The target is a bacterial protein containing an ABM domain. Its binding site spans a helical surface and a neighbouring β-strand.

Target sequence: MSKGNVVLVVNCRIKPGKVEELMAALNANAEAARTTEPGCLQFDVLVDPEDPTRIMYYEVYRDQAAIEAHAQTAHHKTWYTVGPPMLDVRERSDFIRVAP

Starting nanobody (VHH) sequence: QVQLVESGGGVVQPGRSLRLSCAASGFTHTIYFVGWYRQAPGKQRELVASIGVMIGLINYADSVKGRFTISRDNSKNTMYLQMNSLKPEDTAVYYCATEIRSSRRYRDYWGQGTQVTVSS

Backbone model:
Amino acid sequence: MSKGNVVLVVNCRIKPGKVEELMAALNANAEAARTTEPGCLQFDVLVDPEDPTRIMYYEVYRDQAAIEAHAQTAHHKTWYTVGPPMLDVRERSDFIRVAP
Amino acid sequence: QVQLVESGGGVVQPGRSLRLSCAASGFTHTIYFVGWYRQAPGKQRELVASIGVMIGLINYADSVKGRFTISRDNSKNTMYLQMNSLKPEDTAVYYCATEIRSSRRYRDYWGQGTQVTVSS
């Protein structure tokens, strides 16, 4: 039996003055992933309620192949064009979901 | 510690060529993504060219298609940007950026930049 789905936890610090622009780009990628990629099971965008520059996004994929498919999409390429320059920090950690 | 060192910038006349290099060191794990970005005075930093590890997908900004070529030398942990038919509009500081995997963690790293000036 296959092990659980792959989870990407991405912590970011947005550059001052870039919150609205960054979040619009990130939310567009997240919505496209959720609605067009059968292997993307979840894509949440989270913000620290006390600091709008501190965010996390949480992605769940069926397996490693689904992550590779995501990387090839037009919406992911658009994200990588504009997103990284607006961030002071971007760190991703990968996990296997063991529950639910 | 991870270091990215860009080189190959300089001052050239319009129509000439330059080749930028990005040498990566200080890690024991895989380079996952390489991008060249540039920032002209008063402008936001923009992606110029990128290459992804998994499928080797290459992407170029419309303004440089047909003139610039991104490549890598697997034996030297070095990425290149060949810039042909340079225009004054290409004047900028050029940055190498990478996503490097260590265990199950990925982090973005940036070089310090190399200046390219295209002027008569």

Residues are numbered sequentially along each chain, without an antibody numbering scheme. In the starting complex, the binder's CDR3 runs alongside the target strand from R90 to D94, making backbone hydrogen bonds and salt bridges. On the helical surface, CDR2 meets target E68 and Q72, CDR1 meets Y80, and the framework covers Y80, T81, P84 and P85.

Each variant is built on the best design so far, called the reference, and compared with it. All structures and effects on binding are computed estimates that have not been tested by experiment.

## Trial 1: R104S

R104S, in CDR3, is predicted to strengthen binding and gives the new reference. Serine forfeits the arginine's salt bridge to target D94 but retains the backbone hydrogen bond and the packing against that residue. The charge pair therefore appears dispensable, although the contacts do not explain the gain.

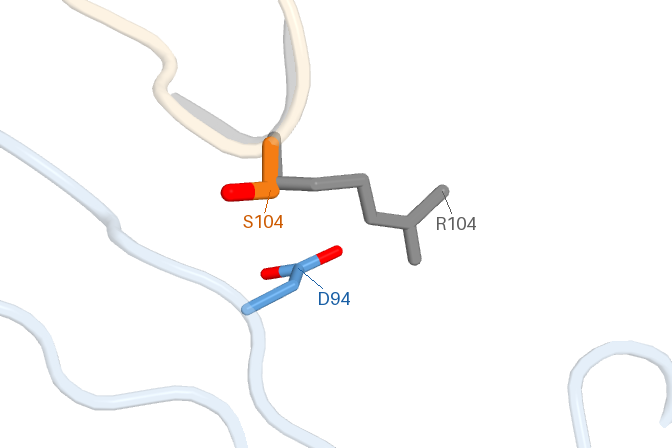
R104S beside target D94, with the old side chain in gray, the new one in orange and the target in blue. Throughout, dashed lines are the polar contacts of just the one model drawn; the text follows the consensus of the predictions, so the two can differ.

## Trial 2: Y106I

With Y106I the modelled interaction gets weaker, so tyrosine stays. This CDR3 residue lies against both R92 and D94 of the target. Isoleucine preserves the backbone hydrogen bond and packing with R92 but loses D94, suggesting that the shorter, branched side chain cannot span the strand as the ring does.

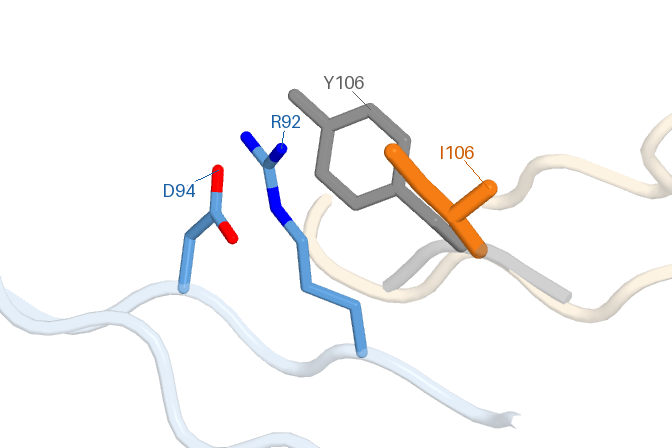
Y106I with target R92 and D94.

## Trial 3: M54S/S103G

The M54S/S103G variant is expected to be a stronger binder, and both changes are carried forward. Neither position holds a steady target contact in the reference or the variant, although binder M54 touches target E68 in the starting design. A smaller polar residue in CDR2 or a more flexible backbone in CDR3 might help the loops settle, but the two contributions cannot be separated.

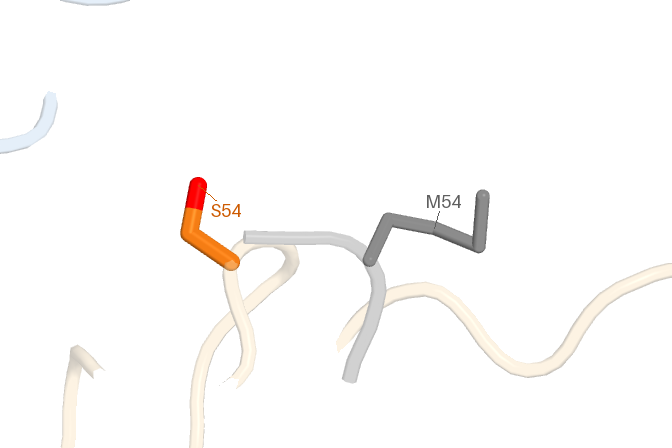
M54S, with the old binder overlaid on the new pose and no target residue near enough to draw.

## Trial 4: S104N

S104N leaves predicted binding about the same, and the reference keeps serine. Asparagine maintains the backbone pairing with target D94 and replaces serine's packing with another hydrogen bond to that residue's backbone. The two small polar side chains seem to serve equally well.

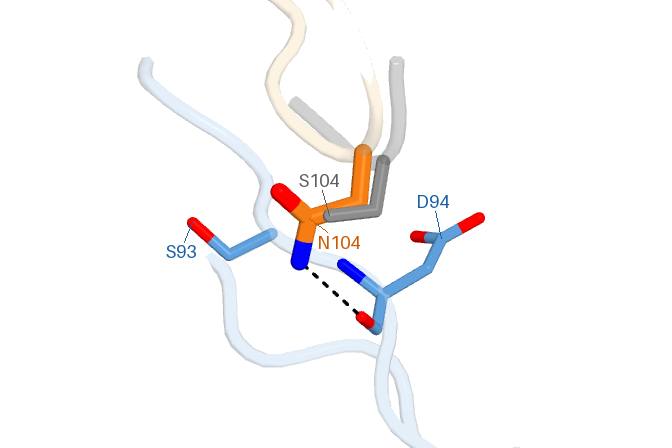
S104N with target S93 and D94.

## Trial 5: S104G

S104G is predicted to weaken binding and is set aside. Glycine loses the backbone hydrogen bond and packing with target D94 and only grazes S93. Elsewhere, binder E99 gains a salt bridge to target R92, and binder R105 settles against target E91, without making up the loss. Glycine's extra freedom may loosen this end of the strand pairing.

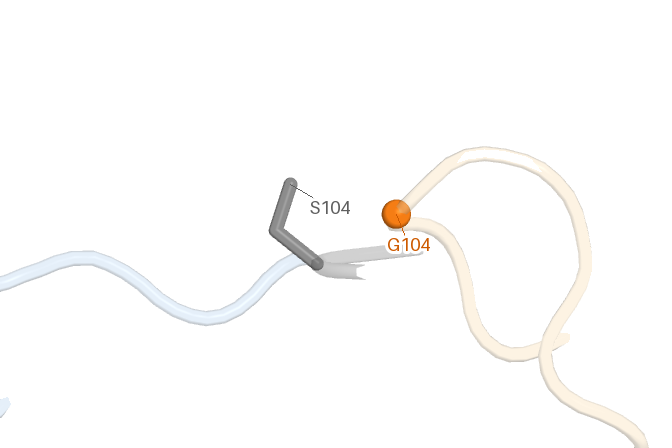
S104G, with the old binder overlaid on the new pose and no target residue within drawing range.

## Trial 6: R105F

The modelled interaction gets weaker with R105F, which is not retained. In the reference, this CDR3 arginine only brushes target R92 and S93. Phenylalanine rests against S93, and binder E99 gains a salt bridge to target R92, but binder S104 loses its backbone bond and packing with target D94. Accommodating the ring may pull its neighbour off the strand.

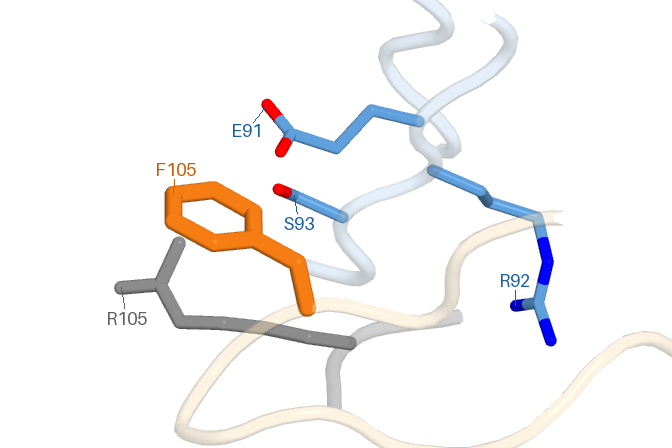
R105F with target E91, R92 and S93.

## Trial 7: T30I

T30I has no appreciable effect on predicted binding, and the reference stands. Neither threonine nor isoleucine makes a lasting target contact from this CDR1 position, so the added hydrophobic surface presumably finds no partner.

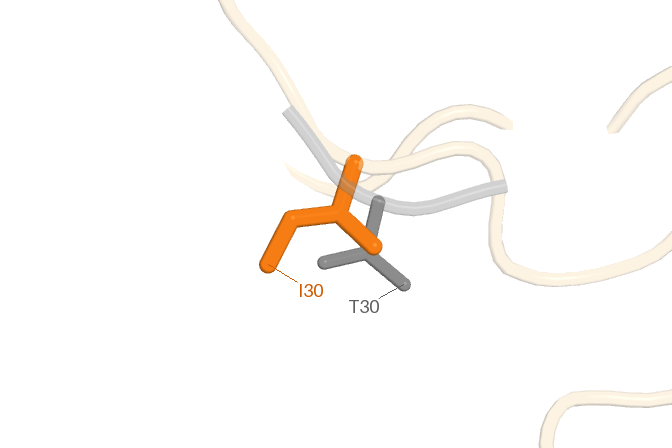
T30I, with no target residue close enough to show.

## Trial 8: V34M

The V34M variant is expected to bind about as well as the reference and is not adopted. Both residues lack a steady contact with the target. This CDR1 position usually faces the nanobody's core, which could explain why a longer side chain matters little to the interface.

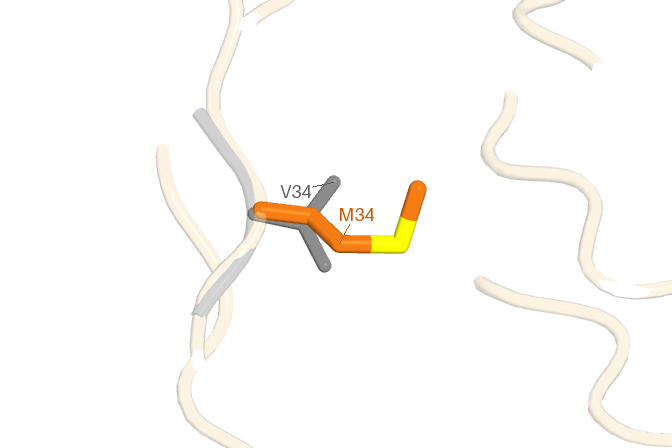
V34M, with no target residue within drawing range.

## Trial 9: R107G

R107G is predicted to weaken binding greatly, so arginine remains. In the reference, this CDR3 side chain lies against target E91 and forms a salt bridge with it. With glycine, the binder cannot be placed reliably on the target, so no new contacts can be described. Loss of charge pairing, packing and backbone restraint may all contribute.

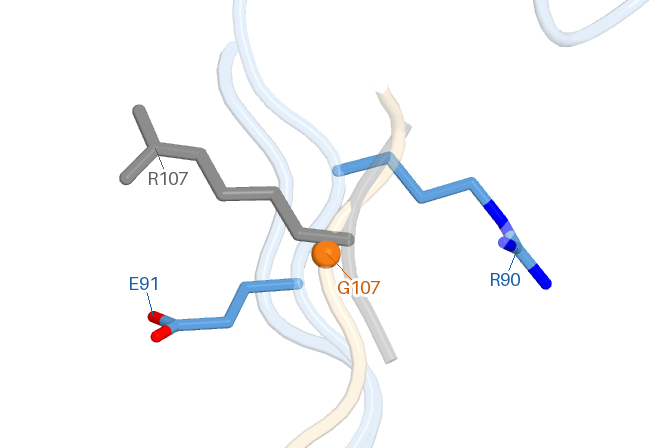
R107G with target R90 and E91.

## Trial 10: S104T/D108S

S104T/D108S is expected to give a weaker binder, and neither CDR3 change is kept. Threonine reproduces serine's contacts with target D94. Binder S108 keeps the backbone hydrogen bond to target R90 but lacks the aspartate's salt bridge and packing, while binder F33 loses contact with target Y80. The missing acidic group is a plausible cause, although this trial does not isolate it.

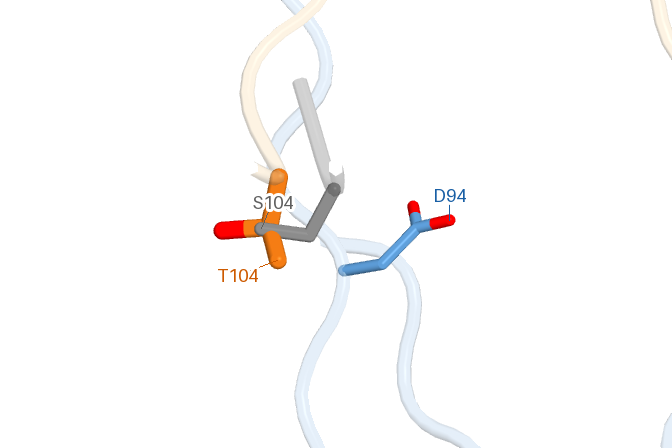
S104T with target D94.

## Trial 11: L57W/R105Y

Together, L57W/R105Y make the modelled interaction weaker, leaving the reference unchanged. In CDR2, tryptophan extends leucine's packing on target Q72 to include A71. In CDR3, tyrosine sits against target S93, which arginine only skims. However, framework Q44 loses its hydrogen bond to target E21. The two rings may shift the binder unfavourably despite their added contacts, and neither can be blamed alone.

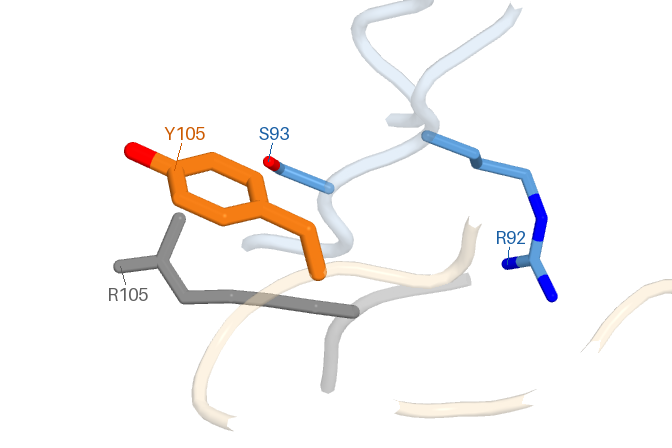
R105Y with target R92 and S93.

## Trial 12: G52F

G52F is predicted to strengthen binding greatly, and the variant becomes the reference. Glycine makes no steady target contact from this CDR2 position, whereas phenylalanine packs against target H76 and Y80. These residues lie about one helical turn apart, and the ring probably fills a space beside their aromatic side chains.

Binder L47 also gains a backbone hydrogen bond with target T81, and binder I55 comes to rest on target E68, consistent with a closer fit along the helical surface. Binder R45 approaches the like-charged target K15, but any repulsion appears to be outweighed.

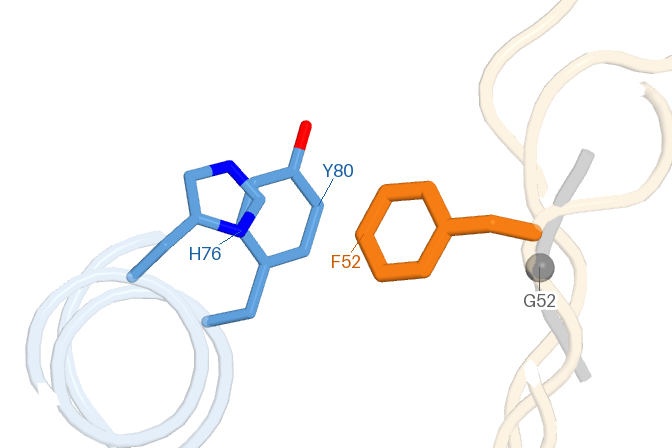
G52F with target H76 and Y80.

## Trial 13: H29S

Predicted binding is essentially unchanged by H29S, so histidine is kept. Neither residue engages the target steadily, suggesting that this part of CDR1 lies outside the working interface.

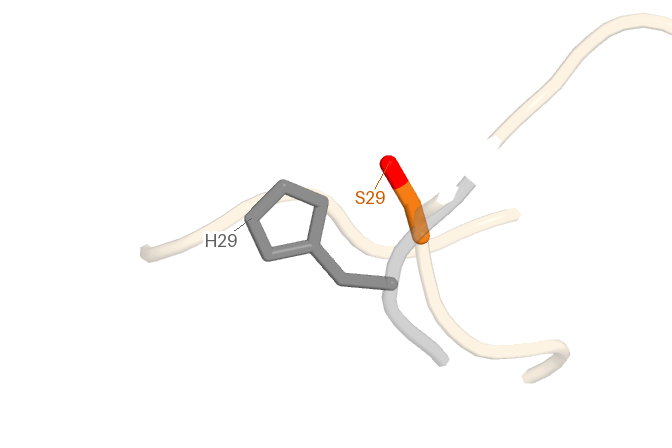
H29S, with no target residue near enough to draw.

## Trial 14: N59E

With N59E, the modelled interaction stays about as strong, and the change is not taken forward. Both asparagine and glutamate lie against target K77 from this CDR2 position. Glutamate offers a complementary charge but forms no salt bridge, which may be why it brings no advantage.

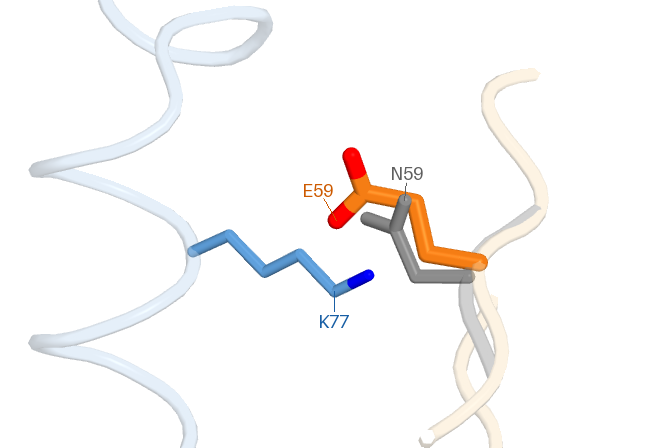
N59E with target K77.

## Trial 15: R105Q

R105Q makes little difference to predicted binding, and arginine stays in the reference. Like arginine, glutamine has only glancing contact with target R92 and S93. A positive charge thus seems unnecessary here, and a flexible polar side chain appears easier to accommodate than the rings tried earlier.

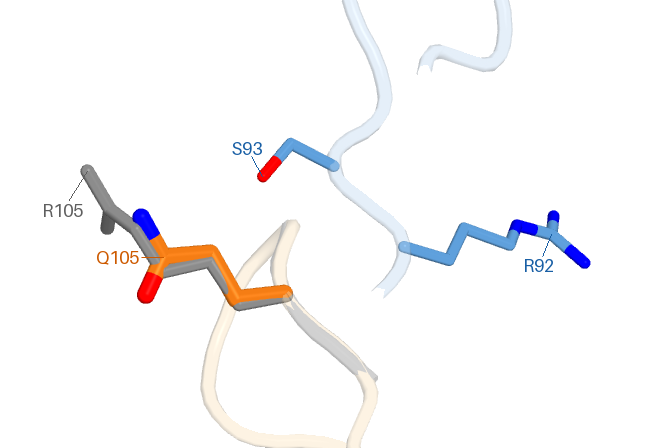
R105Q with target R92 and S93.

## Trial 16: E99D/S104D

The E99D/S104D variant is expected to be a much weaker binder and is discarded. Shortening E99 in CDR3 preserves its salt bridge to target R90 and adds one to R92, but removes its hydrogen bond to Y80. Binder D104 loses the backbone bond and packing with target D94, possibly through repulsion between the acids, and merely grazes S93. Binder Y106 also loses its hydrogen bond to D94. New packing and a salt bridge between binder R105 and target E91 do not compensate. Either change, or both, could be responsible.

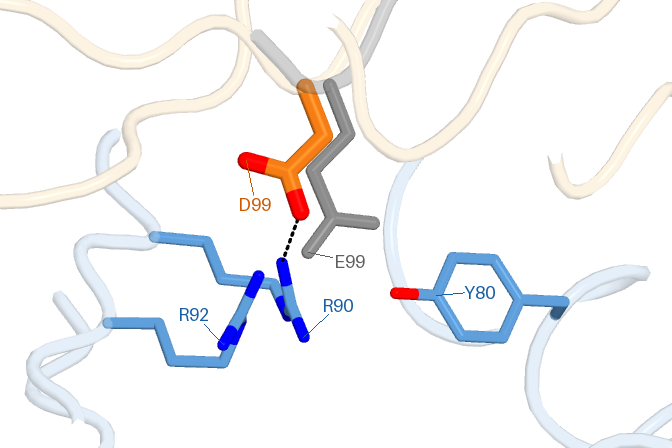
E99D with target Y80, R90 and R92.

## Trial 17: I55L

I55L is predicted to leave binding much as it is, so isoleucine remains. Both isomers rest against target E68 from CDR2, suggesting that this contact is insensitive to where the side chain branches.

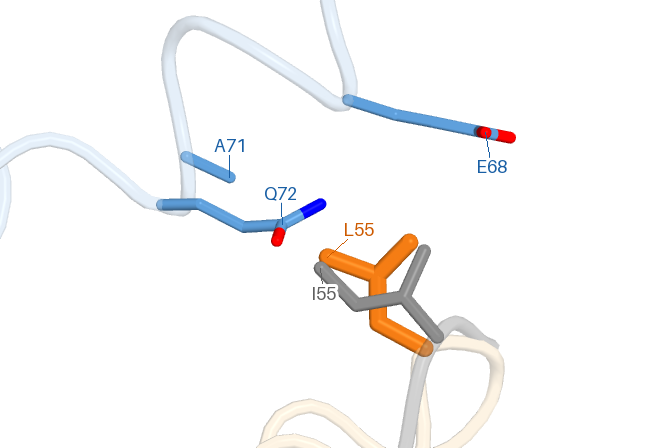
I55L with target E68, A71 and Q72.

## Trial 18: Y106D/R107Y

The modelled interaction gets far weaker with Y106D/R107Y, and the reference is retained. Binder D106 keeps the backbone bond to target R92 but loses tyrosine's packing there and its hydrogen bond to D94. Binder Y107 touches and hydrogen-bonds to target E91 but cannot supply arginine's salt bridge.

Elsewhere, binder D108 and Y60 lose backbone hydrogen bonds to target R90 and K77, respectively, while binder E99 gains packing on target Y80 and binder R105 gains a salt bridge to target E91. The earlier single changes at 106 and 107 suggest that both substitutions could contribute.

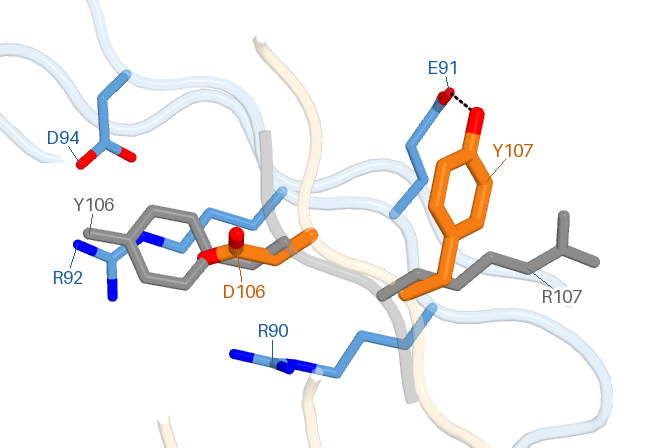
Y106D/R107Y with target R90, E91, R92 and D94.

## The resulting design and its interface

The best design of the series is the variant from trial 12, carrying G52F/M54S/S103G/R104S. Its interface is modelled with confidence, and it is expected to be a far stronger binder than the starting design.

Final sequence: QVQLVESGGGVVQPGRSLRLSCAASGFTHTIYFVGWYRQAPGKQRELVASIFVSIGLINYADSVKGRFTISRDNSKNTMYLQMNSLKPEDTAVYYCATEIRSGSRYRDYWGQGTQVTVSS

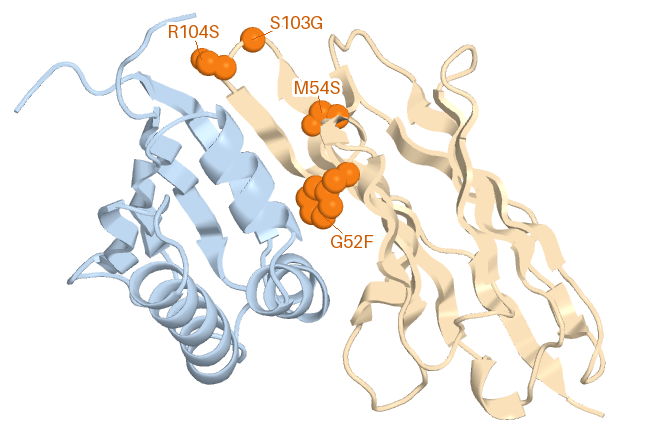
The whole final complex, with the target in pale blue, the binder in pale orange and the side chains that differ from the start as orange spheres.

On the helical surface, the predictions favour an aromatic residue at binder position 52, where phenylalanine meets target H76 and Y80. Around it, binder F33, Y37, L47 and W110 cover the target from Y80 to P85, and aliphatic residues at 55 and 57 meet target E68 and Q72. Binder E99 links the two parts of the site through target Y80 and R90. Most of these supporting roles are inferred from contacts rather than from single changes.

Along the strand, the predictions favour backbone pairing of binder positions 104, 106 and 108 with target D94, R92 and R90. The preferred side chains are a small, neutral polar residue at 104, tyrosine at 106, arginine at 107 opposite target E91, and probably aspartate at 108. Position 105 suits a flexible polar residue, while 29, 30, 34, 55 and 59 tolerate the substitutions tried. The models argue against glycine at 104 or 107, an aromatic ring at 105 and loss of the ring at 106. Less certainly, because the changes occur together, they also discourage a shorter acid at 99 and a negative charge at 104.